# Fitting a nanobody to a helical face of an HPt domain-containing protein

The site on this HPt domain-containing protein mixes exposed hydrophobic side chains with acidic and basic ones. A binder has to cover the greasy patches while leaving nearby charges either paired or in reach of water.

Target sequence: MADDHQLPVLDSAALQSMADEAGLRTAQTFFDEYLQLLPKRAASVMRGLAAEDPASALEALVSLRVTSAIAGALRLEGYCRKVEQALRRGHKPDPAAVKAVLFANIRLLVREAARQGHLPAQQPNGPASGEGTPG

Starting nanobody (VHH): QVQLAETGGGLVQPGGARTLSCAASESLSNALAVGWYRQAPGKPRELVAEIRMTGRLIYGDSLKGRFTISRDNAANTVNLQMNNLAPEDTALYYCNALAIRFGKLHRYWGQGTQVTVSS

Computed backbone of the complex, before any changes:
């Protein structure tokens, strides 16, 4: 079994691959929005698990996994895949355990994105974009 | 494959209004971005409006306030309401969607619909 600790938290080449395919501005905007949506997507997974609604949880997990793969968030992608497999096999993953691991991976991802210089591109509070980094 | 079909183009008088509609062959609810671009003769293609996967609405700088983009999930369409049209709005209008297919980002374009504002 592959050890998830060998996967990068954030593949630094993913932004460049997206930029080569869709342009740098598009790649950066996607990545910023991907990070912005992480809490909502994680919450949707947790709601499905708490409701014992595997179809709803799977839908949220697929969305999180697919966007993580494109973003280069390989540890988070891998964990989503693991939970999906368990649900498809009819298992009931412990929601508290999933929450702990999911949000730990998100915290690591946000920290790594900051280290790679990706976090300052946030929604501005004024009419013009790019005038200030919220502090 | 995502197929995009625009409707609603045609001739309109200055000051008039028009709604463009883009029907997609697949659901747009999970697209990373969906929207409208336009290209006037001899000019580069420019963003008119788009809906981001966050739900945020983005408008071209010179178009804000006159144009409104919306999504109709029941009809699986993305609509552009254009008001107070002027000759400078004459262009070929394209629907666009950015979606993940087969593990990659793909940008899909419609064939375009002509809007002509005649004085």

Structures and binding outcomes alike are predictions drawn from modelled interfaces, not measurements. Numbering runs sequentially along each chain, without an antibody scheme, and every edit is to the binder.

In the starting design, the first lead, binder L32 in CDR1 rests against target F30. In CDR2, binder R52 forms a salt bridge with target E33, while binder M53 and T54 lie along the same helix. CDR3 sets I100 against target V66, T67 and I70, and its L105 against target M18.

## 1. I58V and R107Q

For the I58V and R107Q variant, the predicted binding affinity improves. In CDR3, R107 only grazes target T26, whereas Q107 hydrogen bonds to it. In CDR2, V58 brushes target R25, where I58 has no steady contact.

The pose shifts, and target R25 gains a hydrogen bond from binder Y37, packing from L47 and a salt bridge from E50. Binder M53 loses its packing against target F30, E33 and Y34. Accommodating the arginine may outweigh that loss, though neither edit can be credited alone. Both carry forward.

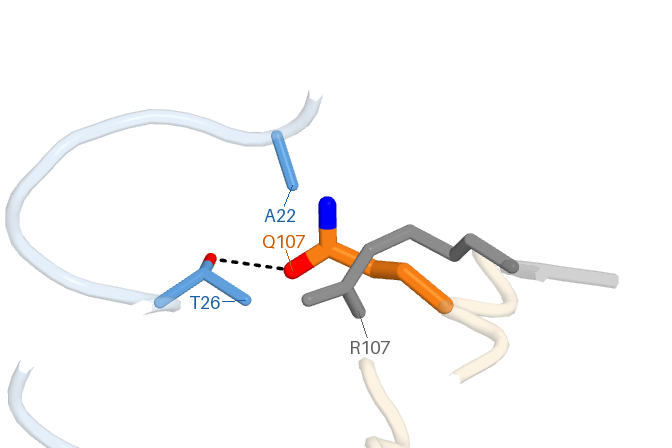
R107Q beside target A22 and T26, with the old side chain gray, the new one orange and target residues blue. These views use one predicted model apiece and draw its polar contacts as dashes; a bond that most other predictions lack is treated as absent in the text.

## 2. L32I

The predicted call on L32I is better binding. This CDR1 residue keeps its contact with target F30 and adds one with target E33. Isoleucine branches closer to the backbone than leucine, which may fit this turn of helix more snugly. The edit joins the current lead.

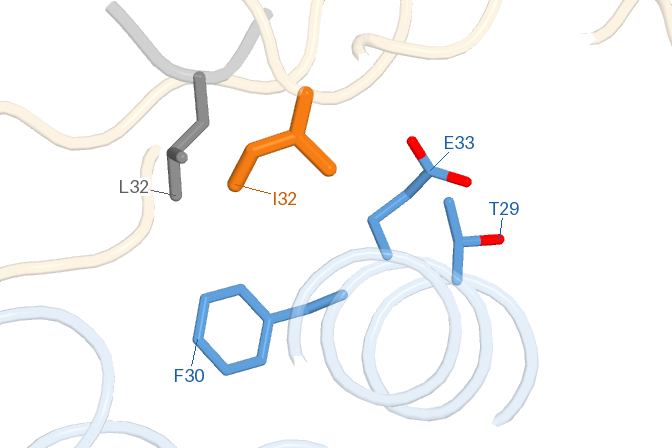
L32I with target T29, F30 and E33.

## 3. G103E

In this model, G103E appears to leave the binder better at binding the target. The CDR3 glycine only skims target V66 and I70. Glutamate lies against that valine and forms a salt bridge with target R65, while binder R52 gains a hydrogen bond to target T29. Added surface and complementary charge plausibly both help. The edit is kept.

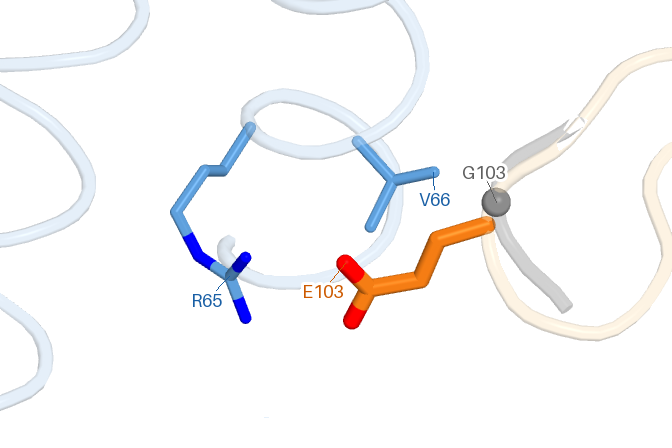
G103E with target R65 and V66.

## 4. R56N and I100L

For the R56N and I100L candidate, the predicted affinity declines sharply. In CDR2, N56 turns a glancing contact with target Q36 into a hydrogen bond. In CDR3, position 100 trades target I70 for target V66. Leucine's branching may suit this hydrophobic patch poorly, but the edits' effects cannot be separated. Neither is kept.

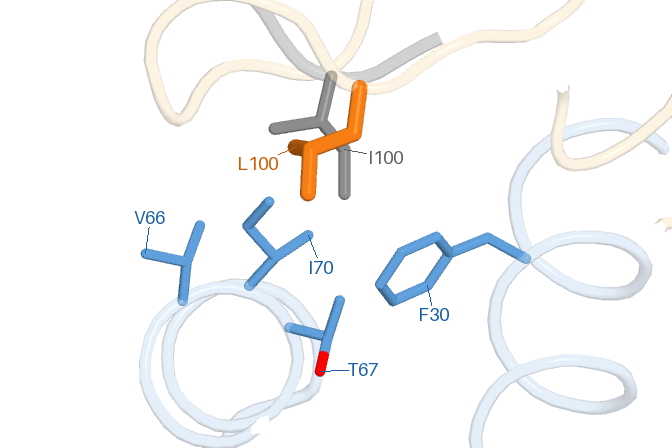
I100L among target F30, V66, T67 and I70.

## 5. L28I and N30D

L28I with N30D earns a call of better predicted binding. Neither CDR1 position has a steady target contact before or after, so the contacts do not explain the gain. An effect on loop shape or overall charge is possible. Both edits enter the current lead.

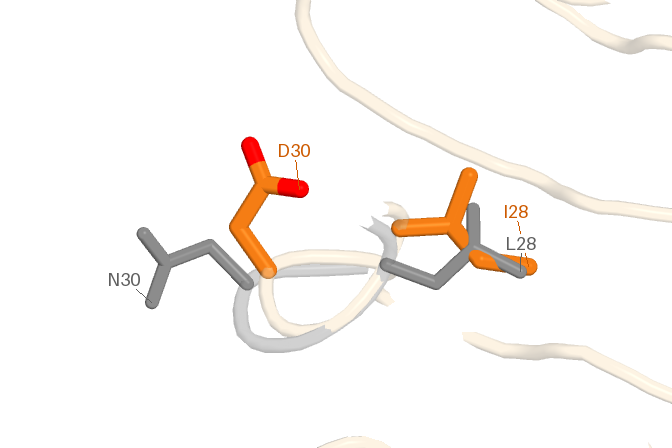
L28I and N30D, with no target residue close enough to draw.

## 6. L105V

In this model, L105V appears to weaken binding. Leucine in CDR3 sits against target F30, and valine touches both target M18 and F30 in a shifted pose. Binder I32 also gains contact with target T29, and binder K104 forms a salt bridge with target E21. These gains do not explain the decline, though the shorter side chain may fill the space less well. L105 stays.

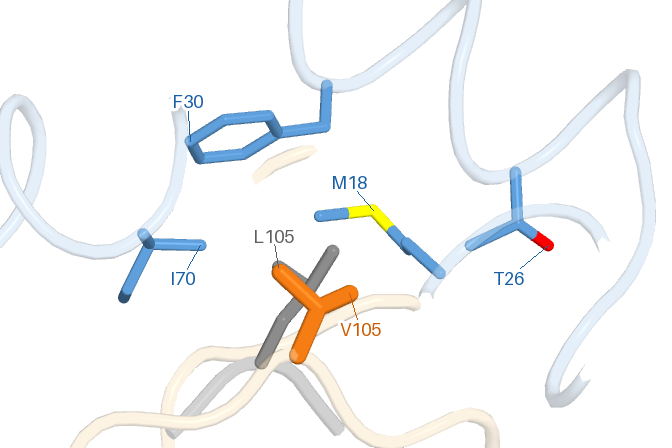
L105V with target M18, T26, F30 and I70.

## 7. Q107V

For the Q107V variant, the computed affinity holds steady. The hydrogen bond to target T26 gives way to light contact with target A22 and T26, and the pose shifts. That bond therefore seems dispensable, at least when the binder can resettle. The current lead keeps Q107.

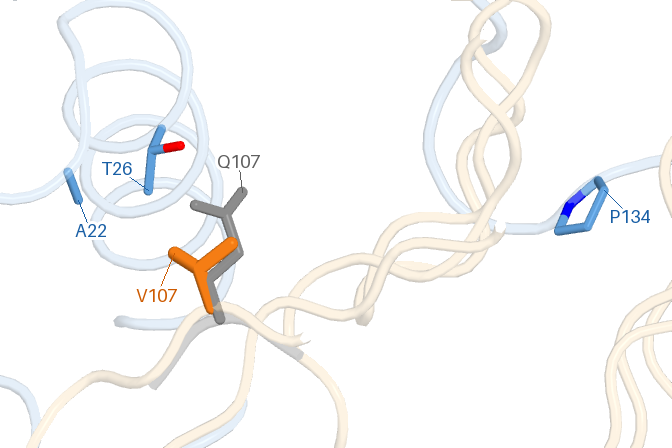
Q107V with target A22, T26 and P134.

## 8. Y59W

The predicted call on Y59W is no difference. Neither aromatic side chain makes steady contact with the target from this CDR2 position, so the larger ring probably has nothing more to bury. The edit is set aside.

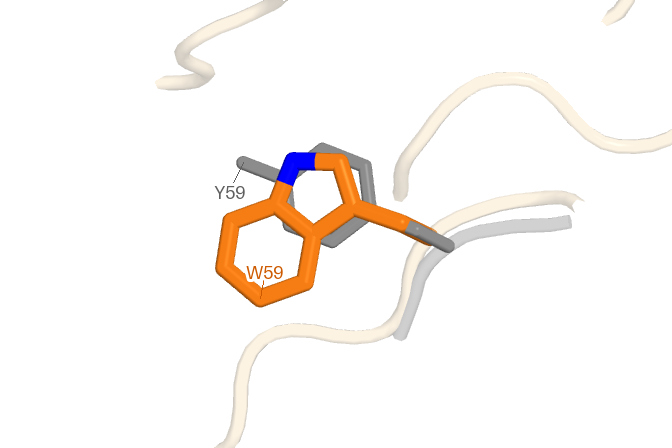
Y59W, with no target residue near enough to show.

## 9. R52H

In this model, R52H appears to leave the binder worse at binding the target. Arginine lies across target T29 and E33 and forms a salt bridge with the latter, despite the like charge of target R25 nearby. Histidine keeps the packing but offers a hydrogen bond in place of the bridge. Arginine's reach and broad polar tip may suit this spot better than a short, mostly neutral ring. R52 stays.

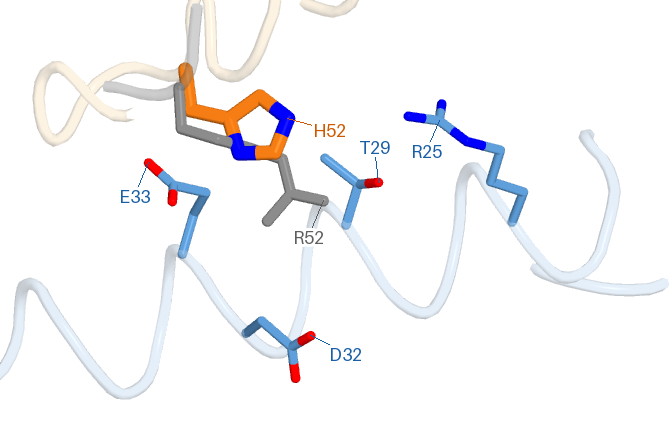
R52H with target R25, T29, D32 and E33.

## 10. R52Y and Q107G

For the R52Y and Q107G candidate, the predicted affinity falls steeply. The edits remove the arginine that pairs with target E33 and the glutamine that bonds to target T26. The binder cannot be placed reliably, so its new contacts are unknown. A bulky neutral ring or a more flexible backbone could be responsible. Both edits are dropped.

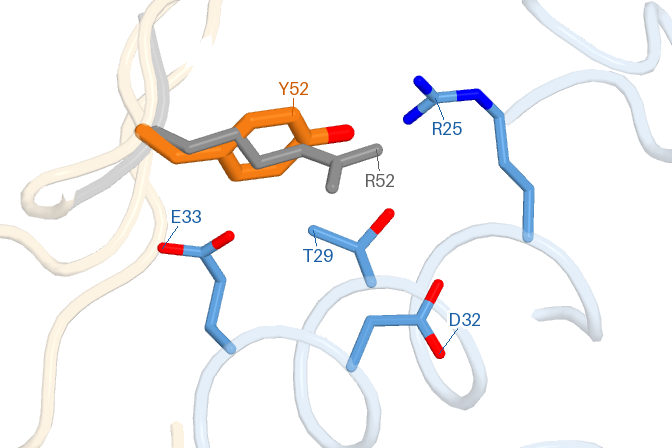
R52Y laid onto the earlier design's pose, with target R25, T29, D32 and E33.

## 11. R52K and L98Y

The call on R52K with L98Y is far worse predicted binding. In the current lead, R52 engages target T29 and E33, and L98 in CDR3 rests on target T26. Lysine preserves charge but changes shape, while tyrosine may crowd the helix. No trustworthy arrangement of the complex emerges to test either idea, and neither edit is kept.

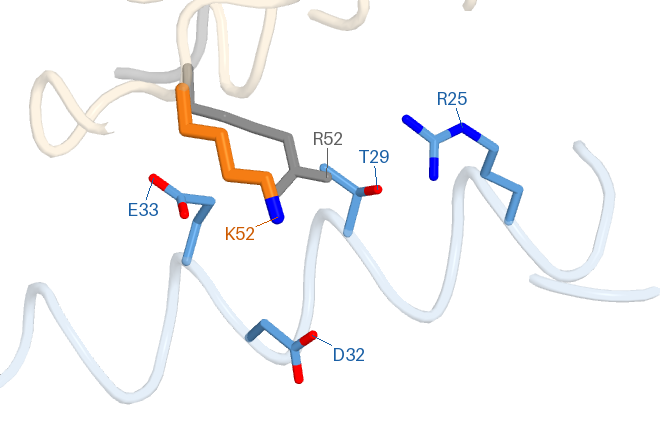
R52K with target R25, T29, D32 and E33.

## 12. R56K

In this model, R56K appears to leave binding no better or worse. Arginine's faint contacts with target Q36, Q123 and P124 disappear. Binder R52 also loses its salt bridge with target E33, which suggests that this bridge alone does not explain the value of R52. The current lead is unchanged.

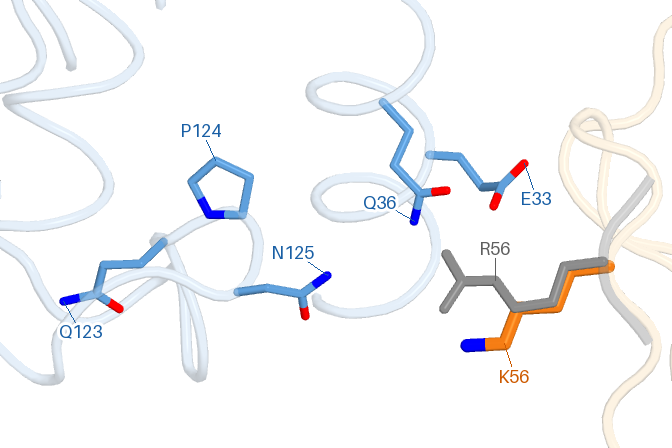
R56K with target E33, Q36, Q123, P124 and N125.

## 13. R56K and I100V

For the R56K and I100V variant, the expected affinity holds steady. K56 again has no steady contact, and V100 meets target I70 just as isoleucine does. Set beside candidate 4, this hints that branching at the beta carbon matters more than size here. Neither edit carries forward.

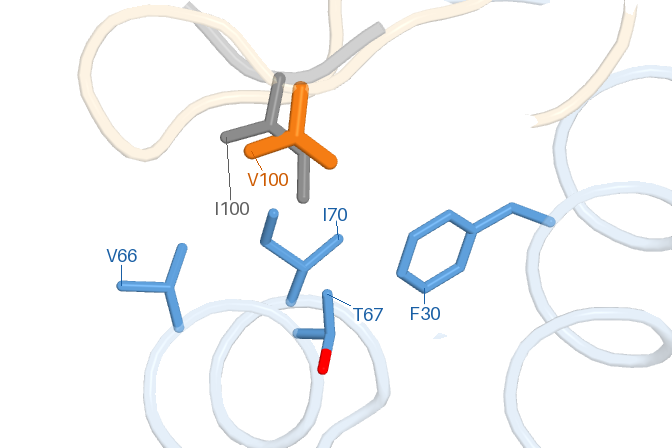
I100V among target F30, V66, T67 and I70.

## 14. I32L and V58I

The predicted call on I32L with V58I is worse binding. Both edits restore starting residues, and the pose shifts. Binder position 32 keeps target F30 but loses target E33, while position 58 brushes target S129 instead of R25. The result agrees with candidate 2, although V58I may contribute. I32 and V58 stay.

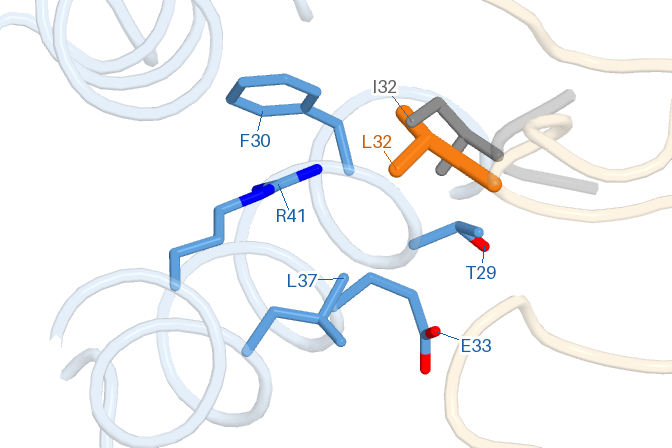
I32L with target T29, F30, E33, L37 and R41.

## 15. E50Q and R52K

In this model, E50Q with R52K appears to weaken binding. Neutral Q50 in CDR2 loses the salt bridge to target R25 and only grazes target R25 and T29. K52 still lies against target T29 and E33 but forms no bridge. Losing charge pairing on both sides is a plausible cause, with each edit's share unknown. Both are dropped.

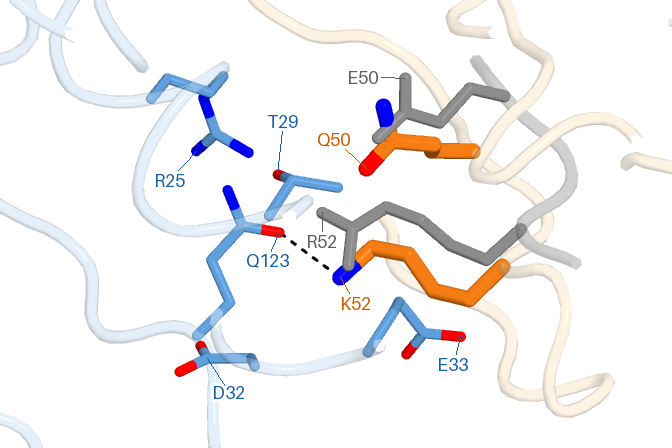
R52K and E50Q with target R25, T29, D32, E33 and Q123.

## 16. T54I and L105P

For the T54I and L105P candidate, the predicted affinity declines greatly. Binder T54 makes backbone and side-chain hydrogen bonds with target E33 and nestles against target E33, Q36 and L37. Isoleucine, lacking the hydroxyl, only skims these residues. The pose shifts, and position 105 moves from target F30 to I70. Lost hydrogen bonding and proline's constraint on CDR3 could both contribute. Neither edit is kept.

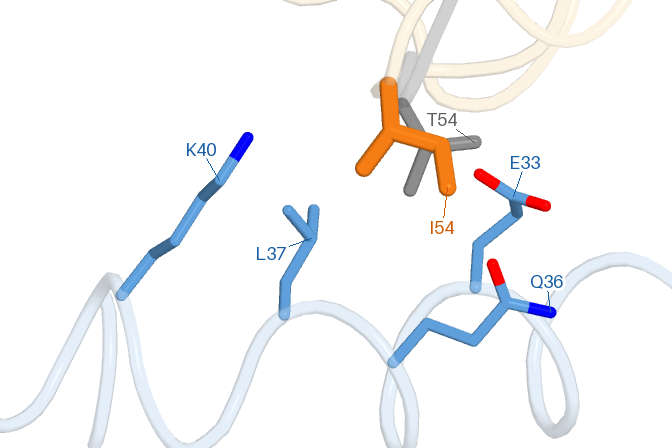
T54I with target E33, Q36, L37 and K40.

## The resulting design

The best design is candidate 5, which carries L28I, N30D, L32I, I58V, G103E and R107Q. It is predicted to bind far better than the start, and its interface is modelled with confidence.

Final sequence: QVQLAETGGGLVQPGGARTLSCAASESISDAIAVGWYRQAPGKPRELVAEIRMTGRLVYGDSLKGRFTISRDNAANTVNLQMNNLAPEDTALYYCNALAIRFEKLHQYWGQGTQVTVSS

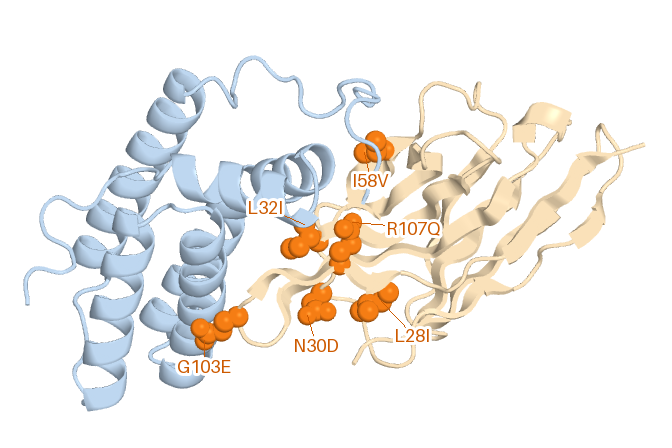
The whole final complex, with the target pale blue, the binder pale orange and side chains that differ from the start as orange spheres.

## What this target wants

The predictions favor carefully shaped aliphatic side chains over the hydrophobic patch: binder I32 and L105 against target F30, and isoleucine or valine at binder position 100 against target I70. Glutamate is favored over glycine at binder position 103, although the final model retains only its contact with target V66, without the salt bridge.

Along the polar stretch, they favor an acid at binder position 50 facing target R25, supported by framework Y37 and L47, and binder R52 and T54 around target E33. Binder L98 and Q107 cover target T26, with valine tolerated at 107. The binder's I28 and D30 help as a pair without steady contact, while R56K and Y59W offer nothing.

The predictions argue directly against histidine at binder position 52 and valine at 105. R56N, I100L, R52Y, Q107G, R52K, L98Y, E50Q, T54I, L105P and V58I lose ground in paired edits, so each warrants caution even though its individual cost is unknown.